A site built largely from beta strands poses a chemical puzzle: its backbone offers hydrogen bonds, while its side chains mix greasy surface with charge. Our example was craniofacial development protein 2-like from Clytia hemisphaerica, possibly a single domain of it.

The target's sequence: MYIRIMIEKSIIRFFSVYAPQTGLPEPEKDKFYNDLLAQTAIIPAEEFLIICGDLNGHVGKDTAGVDNVHGRNGFGDRNADGFRLLDFCLAAGLSVTNTFFSKQELITYQSGPSVSQIDFILIPRNHLKLVRNVTVINGEECTPQHKLIIGDIMLNAGRLIHRTFPRRRRVWKLKDPAFSMKPFVNVLTLNCKMLSLQMILMSLGEY

The 76-residue starting minibinder: MSKEEKQAKKYAKIFEKYAKDFEDKGSSSSSSSSVSSSSSSGSFAMAKLSKSGKLRIMLFPPVSRSTLRRLARSLR

In silico complex, binder last:
């Protein structure tokens, strides 16, 4: 599911996803990525695409055949679900941003002795240069299993945005008119609380 | 205070901590938008947008739907 966000003259299409876990049937995993690929294929090239969430796949360290997608800073060994995720990224023109940053901590999930990297931020390869940082936060006691991830993205160059729009920017609610499926629509919000509120309501299925 | 309410307050506090560290100096930011929904049990995201066009995405660990509703109420 996604929301379109307009910031000045830029539109961001933000997806929050939860991929089928490893034990689920292959057709269900195929449907998830086929649906996601279809939704990304209709996105105009001038829009910023951000996909984040629990993708339940191990992308591993190996970059052979996926250098455009994978920046080699992965954890562990690639599994079948990780390969499926990387195939999706290749098809959609996306990069797994986490793997482009060398960090002491790459693990996003831990349950007892079991550790993995399964939570990712995906962005188009041609926008990868806008990503300034992706890091895992160890010091916050959120839940026992998953860790907090922070990604910093420079959407617009500060001086031109600052000078062009000195007072206030409005983000408009915008439907996706090119897709016959009922689109999830951005809600115009006025501050940081409203953005995060709408992201939480989206996670609840209450947009 | 319930377990879900404590967790919601904790996440709100964490969000404010990392949103504050990201803010531009001398800027009063007021810009926001909406994000698509996730399934019932995955990680969820929050974001901070600065006036200079810097976006900080915070991908939080999954919590119960009750905790998410309480967090949503605290932001209203």
């Amino acid at each position: 599911m996604y929301i379109r966000i307009m910031i000045e003259k830029s539109i961001i299409r933000f997806f929050s996803v939860y991929a089928p876990q490893t034990g689920l049937p292959e057709p269900e995993k195929d449907k998830f990525y086929n649906d996601l690929l279809a939704q990304t294929a209709i996105i105009p090239a001038e829009e910023f695409l951000i996909i984040c969430g629990d993708l339940n796949g191990h992308v591993g360290k190996d970059t052979a055949g996926v250098d455009n997608v994978h920046g080699r800073n992965g954890f562990g060994d690639r599994n079948a679900d990780g390969f499926r995720l990387l195939d999706f990224c290749l098809a959609a023109g996306l990069s797994v941003t986490n793997t482009f940053f060398s960090k002491q901590e790459l693990i996003t999930y831990q349950s007892g002795p079991s550790v993995s990297q399964i939570d990712f931020i995906l962005i188009p390869r041609n926008h990868l240069k806008l990503v300034r940082n992706v890091t895992v936060i160890n010091g916050e006691e959120c839940t026992p299993q998953h860790k907090l991830i922070i990604g910093d993205i420079m959407l617009n160059a500060g001086r031109l945005i600052h000078r062009t729009f000195p007072r206030r920017r409005r983000v408009w609610k915008l439907k996706d008119p090119a897709f016959s499926m009922k689109p999830f629509v951005n809600v115009l919000t006025l501050n940081c609380k409203m953005l995060s509120l709408q992201m939480i309501l989206m996670s609840l299925g209450e947009y | 205070m319930s377990k879900e309410e404590k967790q919601a307050k904790k996440y709100a506090k964490i969000f404010e901590k990392y949103a504050k560290d990201f803010e531009d100096k001398g800027s009063s930011s007021s810009s926001s938008s909406s994000v698509s929904s996730s399934s019932s049990s995955g990680s969820f995201a929050m974001a901070k947008l600065s006036k200079s066009g810097k976006l900080r995405i915070m991908l939080f660990p999954p919590v119960s739907r009750s905790t998410l509703r309480r967090l949503a109420r605290s932001l209203r």

Every structure and every effect on binding here came from computation, not experiment. All edits were to the binder, and each mutant faced the best design so far, the incumbent.

## Mutant 1

We began with L55F+L59F+R69K. L55 and L59, in the binder's third strand, paired with the backbone of target I153 and I149; helical R69 formed a salt bridge with target E206. Once these edits were made, the predicted interaction was badly undermined. Both phenylalanines kept the pairing and touched more residues, but the bridge vanished and the binder shifted. The rings may have been too bulky.

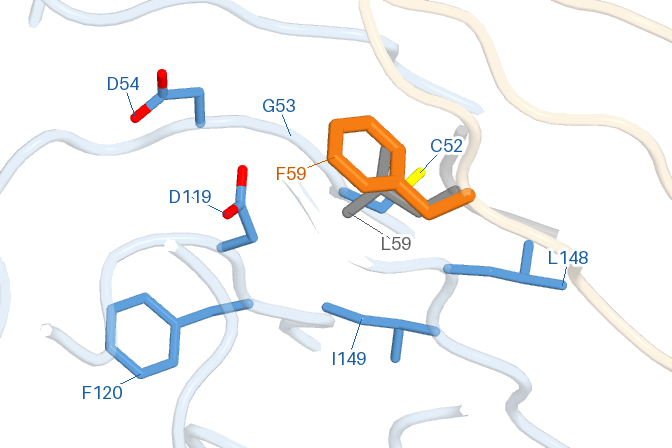
L59F near target C52, D119 and I149, with the old side chain gray, the new one orange and the target blue. These views use one predicted model apiece and draw its polar contacts as dashes; only those that persist from model to model count as bonds in the text.

## Mutant 2

In F22M+S41E, both sites lay in loops: F22 rested against target D152, and S41 had no steady partner. Engineered into the incumbent, the edits preserved predicted binding. Methionine let go of D152 and glutamate only grazed target Y18, suggesting that the ring's contact was dispensable.

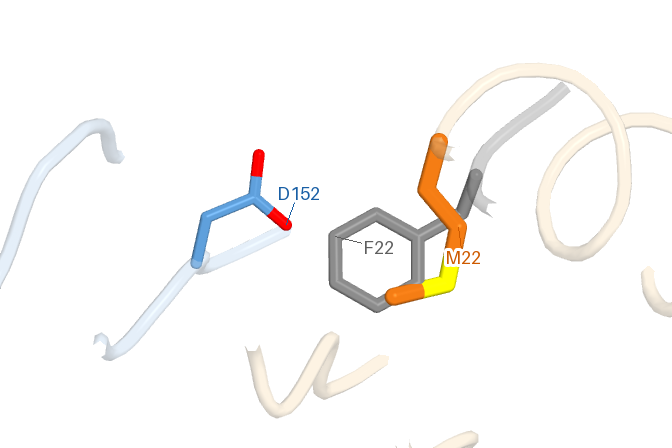
F22M beside target D152.

## Mutant 3

S38A+F60M changed an unengaged loop serine and a third-strand ring lying on target L148. With these in place, the modelled binder underperformed the incumbent. Methionine still reached L148 and alanine brushed target M1 and S16, but the binder's second strand slipped off target I200. Perhaps the rigid ring had steadied the pose.

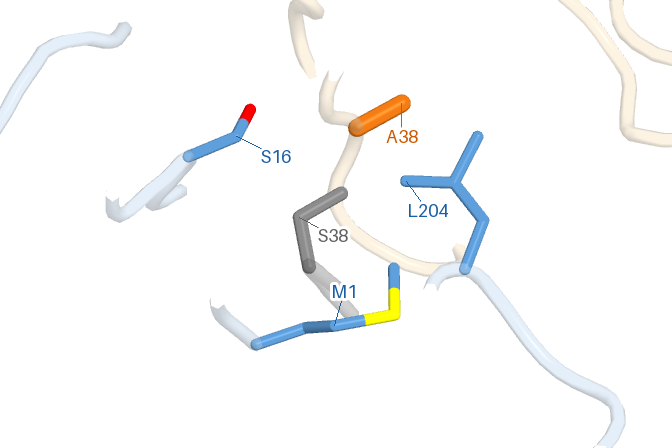
S38A near target M1 and S16, with the old binder laid onto the new pose.

## Mutant 4

Next came L59K+P61R. L59 nestled against target C52, G53 and I149, and loop residue P61 against target C142, T143, H146 and K147. Against the target, this mutant was predicted to perform far worse. Lysine found a salt bridge to target D119 but left C52, while arginine kept only T143 and H146. An ion pair probably could not repay putting charge into greasy packing.

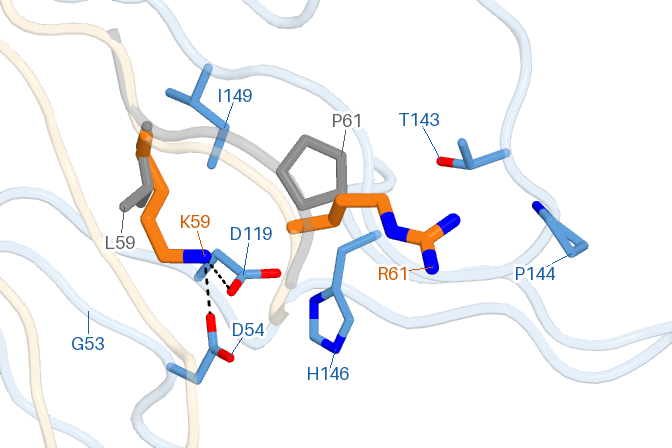
L59K+P61R among target D119, T143, H146 and I149.

## Mutant 5

M46L+S52D altered a second-strand methionine touching target S196 and I200, and a loop serine grazing target N156. Once both were changed, the computed interaction held about level. Neither replacement made steady contact and the pose moved, so the original contacts were apparently expendable.

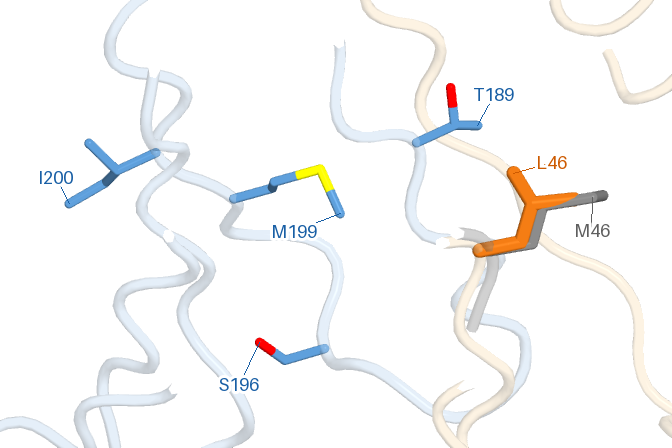
M46L near target S196 and I200.

## Mutant 6

G42D+F60L replaced a loop glycine skimming target Y18 and, again, the ring on target L148. Introducing them loosened predicted binding sharply. Leucine retained L148 and aspartate barely reached target S203, while contacts elsewhere with target D152 and M199 disappeared. Losing either glycine's flexibility or the ring could have been responsible.

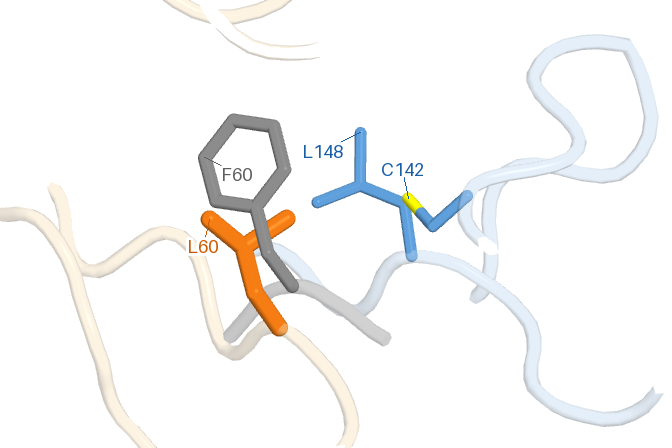
F60L beside target C142 and L148.

## Mutant 7

S34A+M46Q combined an idle first-strand serine with the methionine on target S196 and I200. So edited, the binder was expected to underperform the incumbent. Neither new residue held the target. M46L had shed the same contacts harmlessly, so their loss alone did not explain this result.

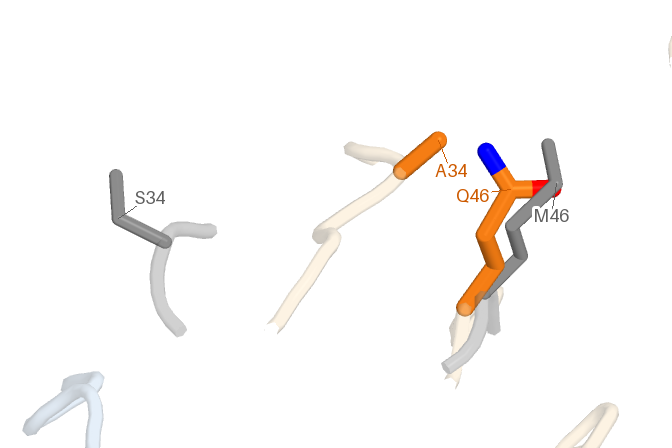
S34A+M46Q, with the old binder laid onto the new pose and no target residue close enough to draw.

## Mutant 8

In F15L+R56I, first-helix F15 had only grazed target C192 and S196, whereas third-strand R56 lay on target I150 and formed a salt bridge with target D152. This mutant fared far worse in the prediction, and no reliable placement emerged. Isoleucine could not supply the bridge, though shrinking F15 might also have disturbed the binder's fold.

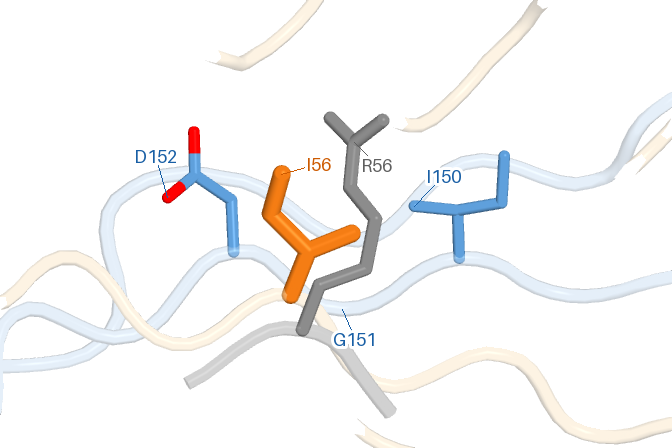
R56I near target I150 and D152.

## Mutant 9

S32M+I57M changed an unengaged first-strand serine and a third-strand isoleucine that paired with target G151 and packed against target F14 and I50. With those edits made, the predicted interaction weakened. M32 reached target I5 and L195, and M57 added target C52, as the pose shifted. These extra contacts left the decline unexplained.

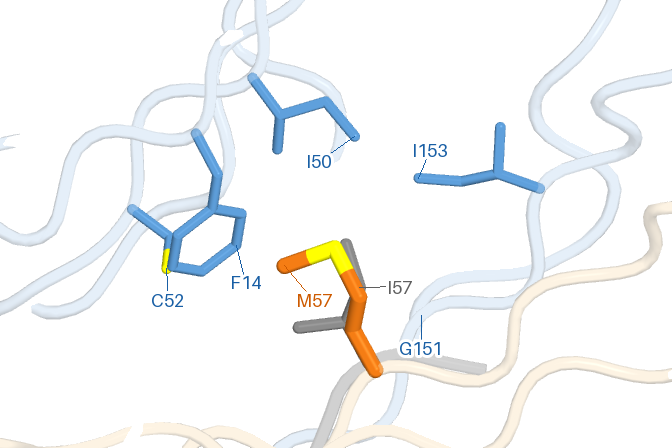
I57M among target F14, I50 and C52.

## Mutant 10

A45L+L55V+L75K involved second-strand A45 on target F14, L55 on target L155, and second-helix L75 on target S196 and L197. Built into the incumbent, the edits loosened modelled binding. L45 added target C52 and valine kept leucine's partners, but lysine held nothing. Crowding at binder position 45 may have displaced the second strand, which left target I200.

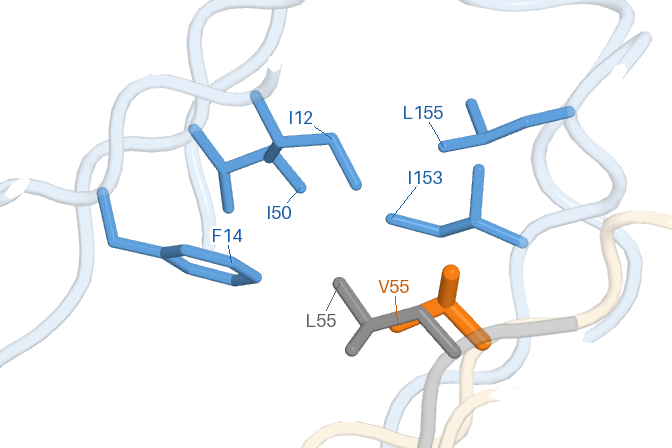
L55V near target I153 and L155.

## Mutant 11

S33F+S34A replaced neighboring first-strand serines, neither with a steady target contact. With this pair in place, the binder was predicted to outbind the incumbent, and succeeded it. F33 settled onto target I3, I5 and F14, while A34 touched nothing steadily. In the shifted pose, binder V35 gained a backbone hydrogen bond to target S16, and the second strand released target I200. Covering a greasy patch with a ring was the likeliest benefit, although S33F was never tested alone.

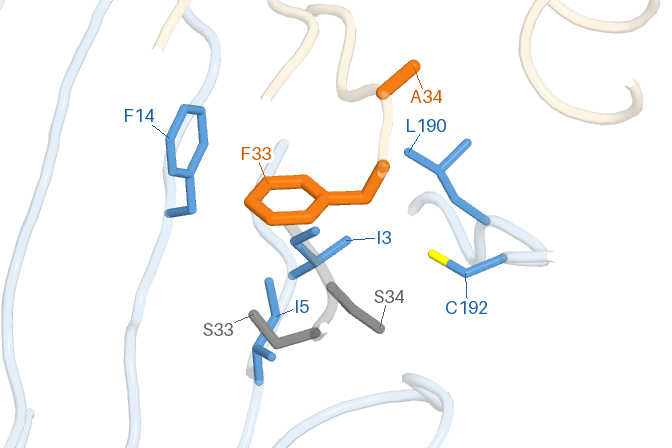
S33F+S34A near target I3, I5 and F14, with the old binder laid onto the new pose.

## Mutant 12

On that new background came V35E+L59I. First-strand V35 now lay against target M1, I3, F14 and S16, and L59 against target C52 and I149. The mutant performed worse in the computation. Isoleucine added target I121, but glutamate abandoned valine's partners, and binder F33 lost target I3 and F14. Charge probably suited that greasy patch poorly.

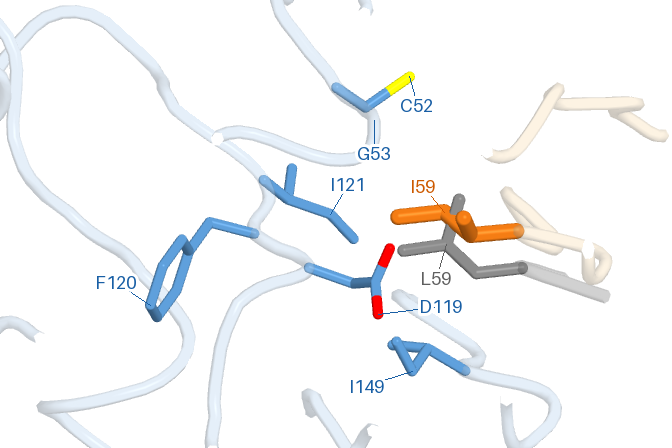
L59I among target C52, I121 and I149.

## Mutant 13

S39V+R56Q+M58V changed a loop serine on target Y18, the arginine bridging to target D152, and a third-strand methionine on target L148. Once they were installed, the predicted interaction was undermined. V39 moved to target F184 and V58 to target I150. Glutamine kept a hydrogen bond to D152, plausibly a poor substitute for a charged partner.

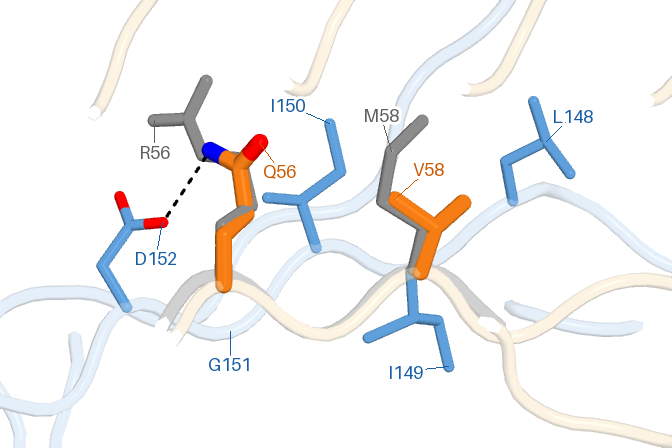
R56Q+M58V near target L148, I150 and D152.

## Mutant 14

F22L+I57P+S74A took away the ring on target D152, the isoleucine paired with target G151, and a free second-helix serine. These edits drastically loosened predicted binding, leaving no trustworthy pose. Proline was the natural suspect: it lacks the backbone NH that strand pairing uses.

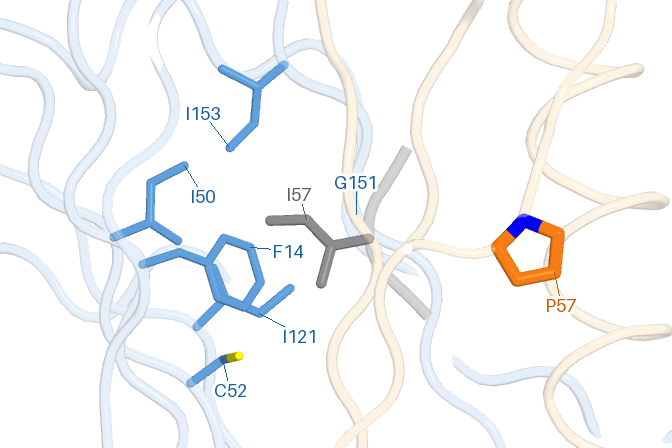
I57P near target F14, I50 and G151, with the mutant laid onto the earlier design's pose.

## Mutant 15

In F22Y+S32I+L75Y, F22 touched target D152, while S32 and, by now, L75 had no steady partners. Carrying these edits, the modelled binder outbound the incumbent and took its place. Tyrosine stayed on D152, I32 remained unengaged, and Y75 skimmed target I200. Binder V35 gained target Y2 but lost its hydrogen bond to target S16. The contacts offered no clear explanation; isoleucine's preference for strands may have helped.

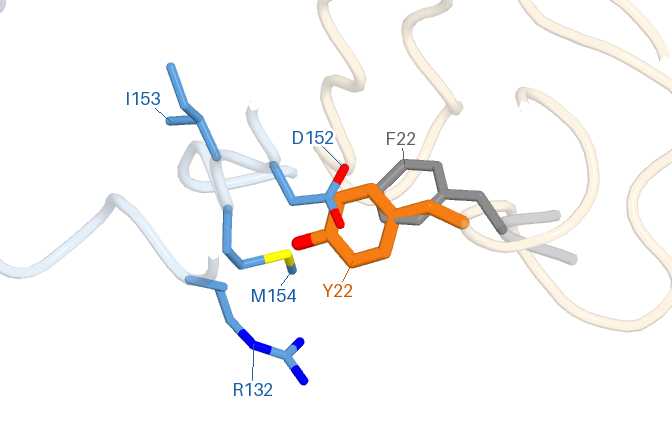
F22Y near target R132, D152 and M154.

## Mutant 16

V35E+I57V+L59I altered the valine on target Y2, I3, F14 and S16, the isoleucine on target F14 and I50, and the leucine on target C52, G53 and I149. This mutant was predicted to trail the new incumbent. Glutamate left its patch to pair with the backbone of target V187, V57 lost target I50, and I59 added target I121. Misplaced charge again seemed plausible, but V35E and L59I were never separated.

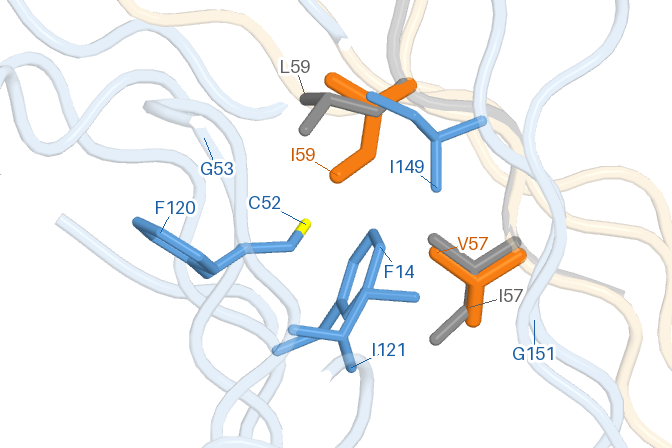
L59I+I57V among target F14, C52, I121 and I149.

## Mutant 17

A12L+S31K changed a first-helix alanine without steady contacts and a first-strand serine grazing target T189 and C192. Once these were made, the computed interaction weakened. Leucine stayed unengaged, lysine lay against target L190, and binder R69 regained its bridge to target E206. Nothing in those contacts accounted for the setback.

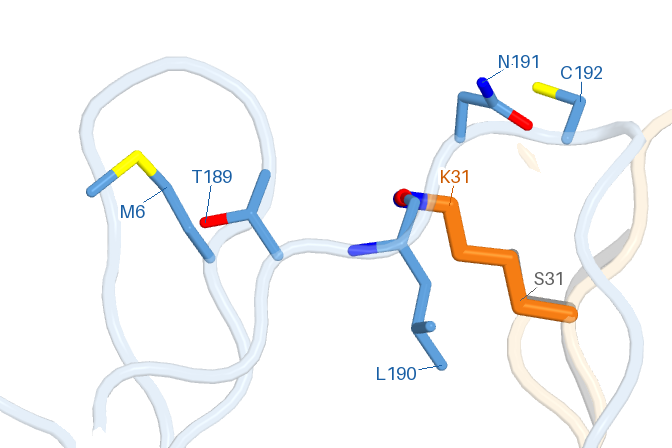
S31K near target T189, L190 and C192.

## Mutant 18

S38D+I57V+S66K involved a loop serine brushing target M1, the isoleucine on target F14 and I50, and a free second-helix serine. Engineered into the incumbent, they left predicted binding about the same, and were not kept. Aspartate leaned on M1, and lysine found no partner. Valine lost I50 but retained F14 and the pairing with target G151, which apparently sufficed here.

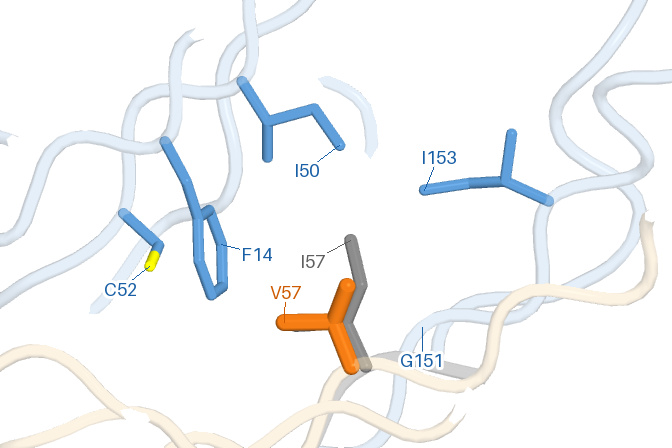
I57V near target F14, I50 and G151.

## What the target wanted

The best design was mutant 15, carrying F22Y+S32I+S33F+S34A+L75Y. It was predicted to bind better than the start, through a confidently modelled interface.

Its sequence: MSKEEKQAKKYAKIFEKYAKDYEDKGSSSSSIFAVSSSSSSGSFAMAKLSKSGKLRIMLFPPVSRSTLRRLARSYR

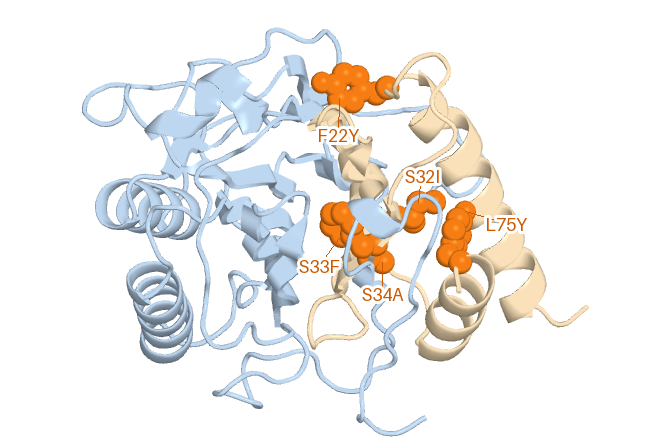
The whole final complex, with the target pale blue, the binder pale orange and the changed side chains as orange spheres.

The predictions favored a binder whose G53, L55, I57 and L59 paired with the backbone of target L155, I153, G151 and I149. Along that strand, they preferred leucine at 55 and 59, isoleucine or valine at 57, phenylalanine at 60, and arginine at 56 facing target D152. They also favored covering target I3, I5 and F14 with an aromatic ring at binder position 33, supported by valine at 35. The binder's K17 and Y18 stayed on target E140, though neither was ever edited.

Because edits came in groups, individual blame remained an inference. Still, the predictions argued against proline in the pairing strand, charge at binder positions 35 or 59, and removing the charge at 56. Simply touching more of the target was no guarantee of better predicted binding.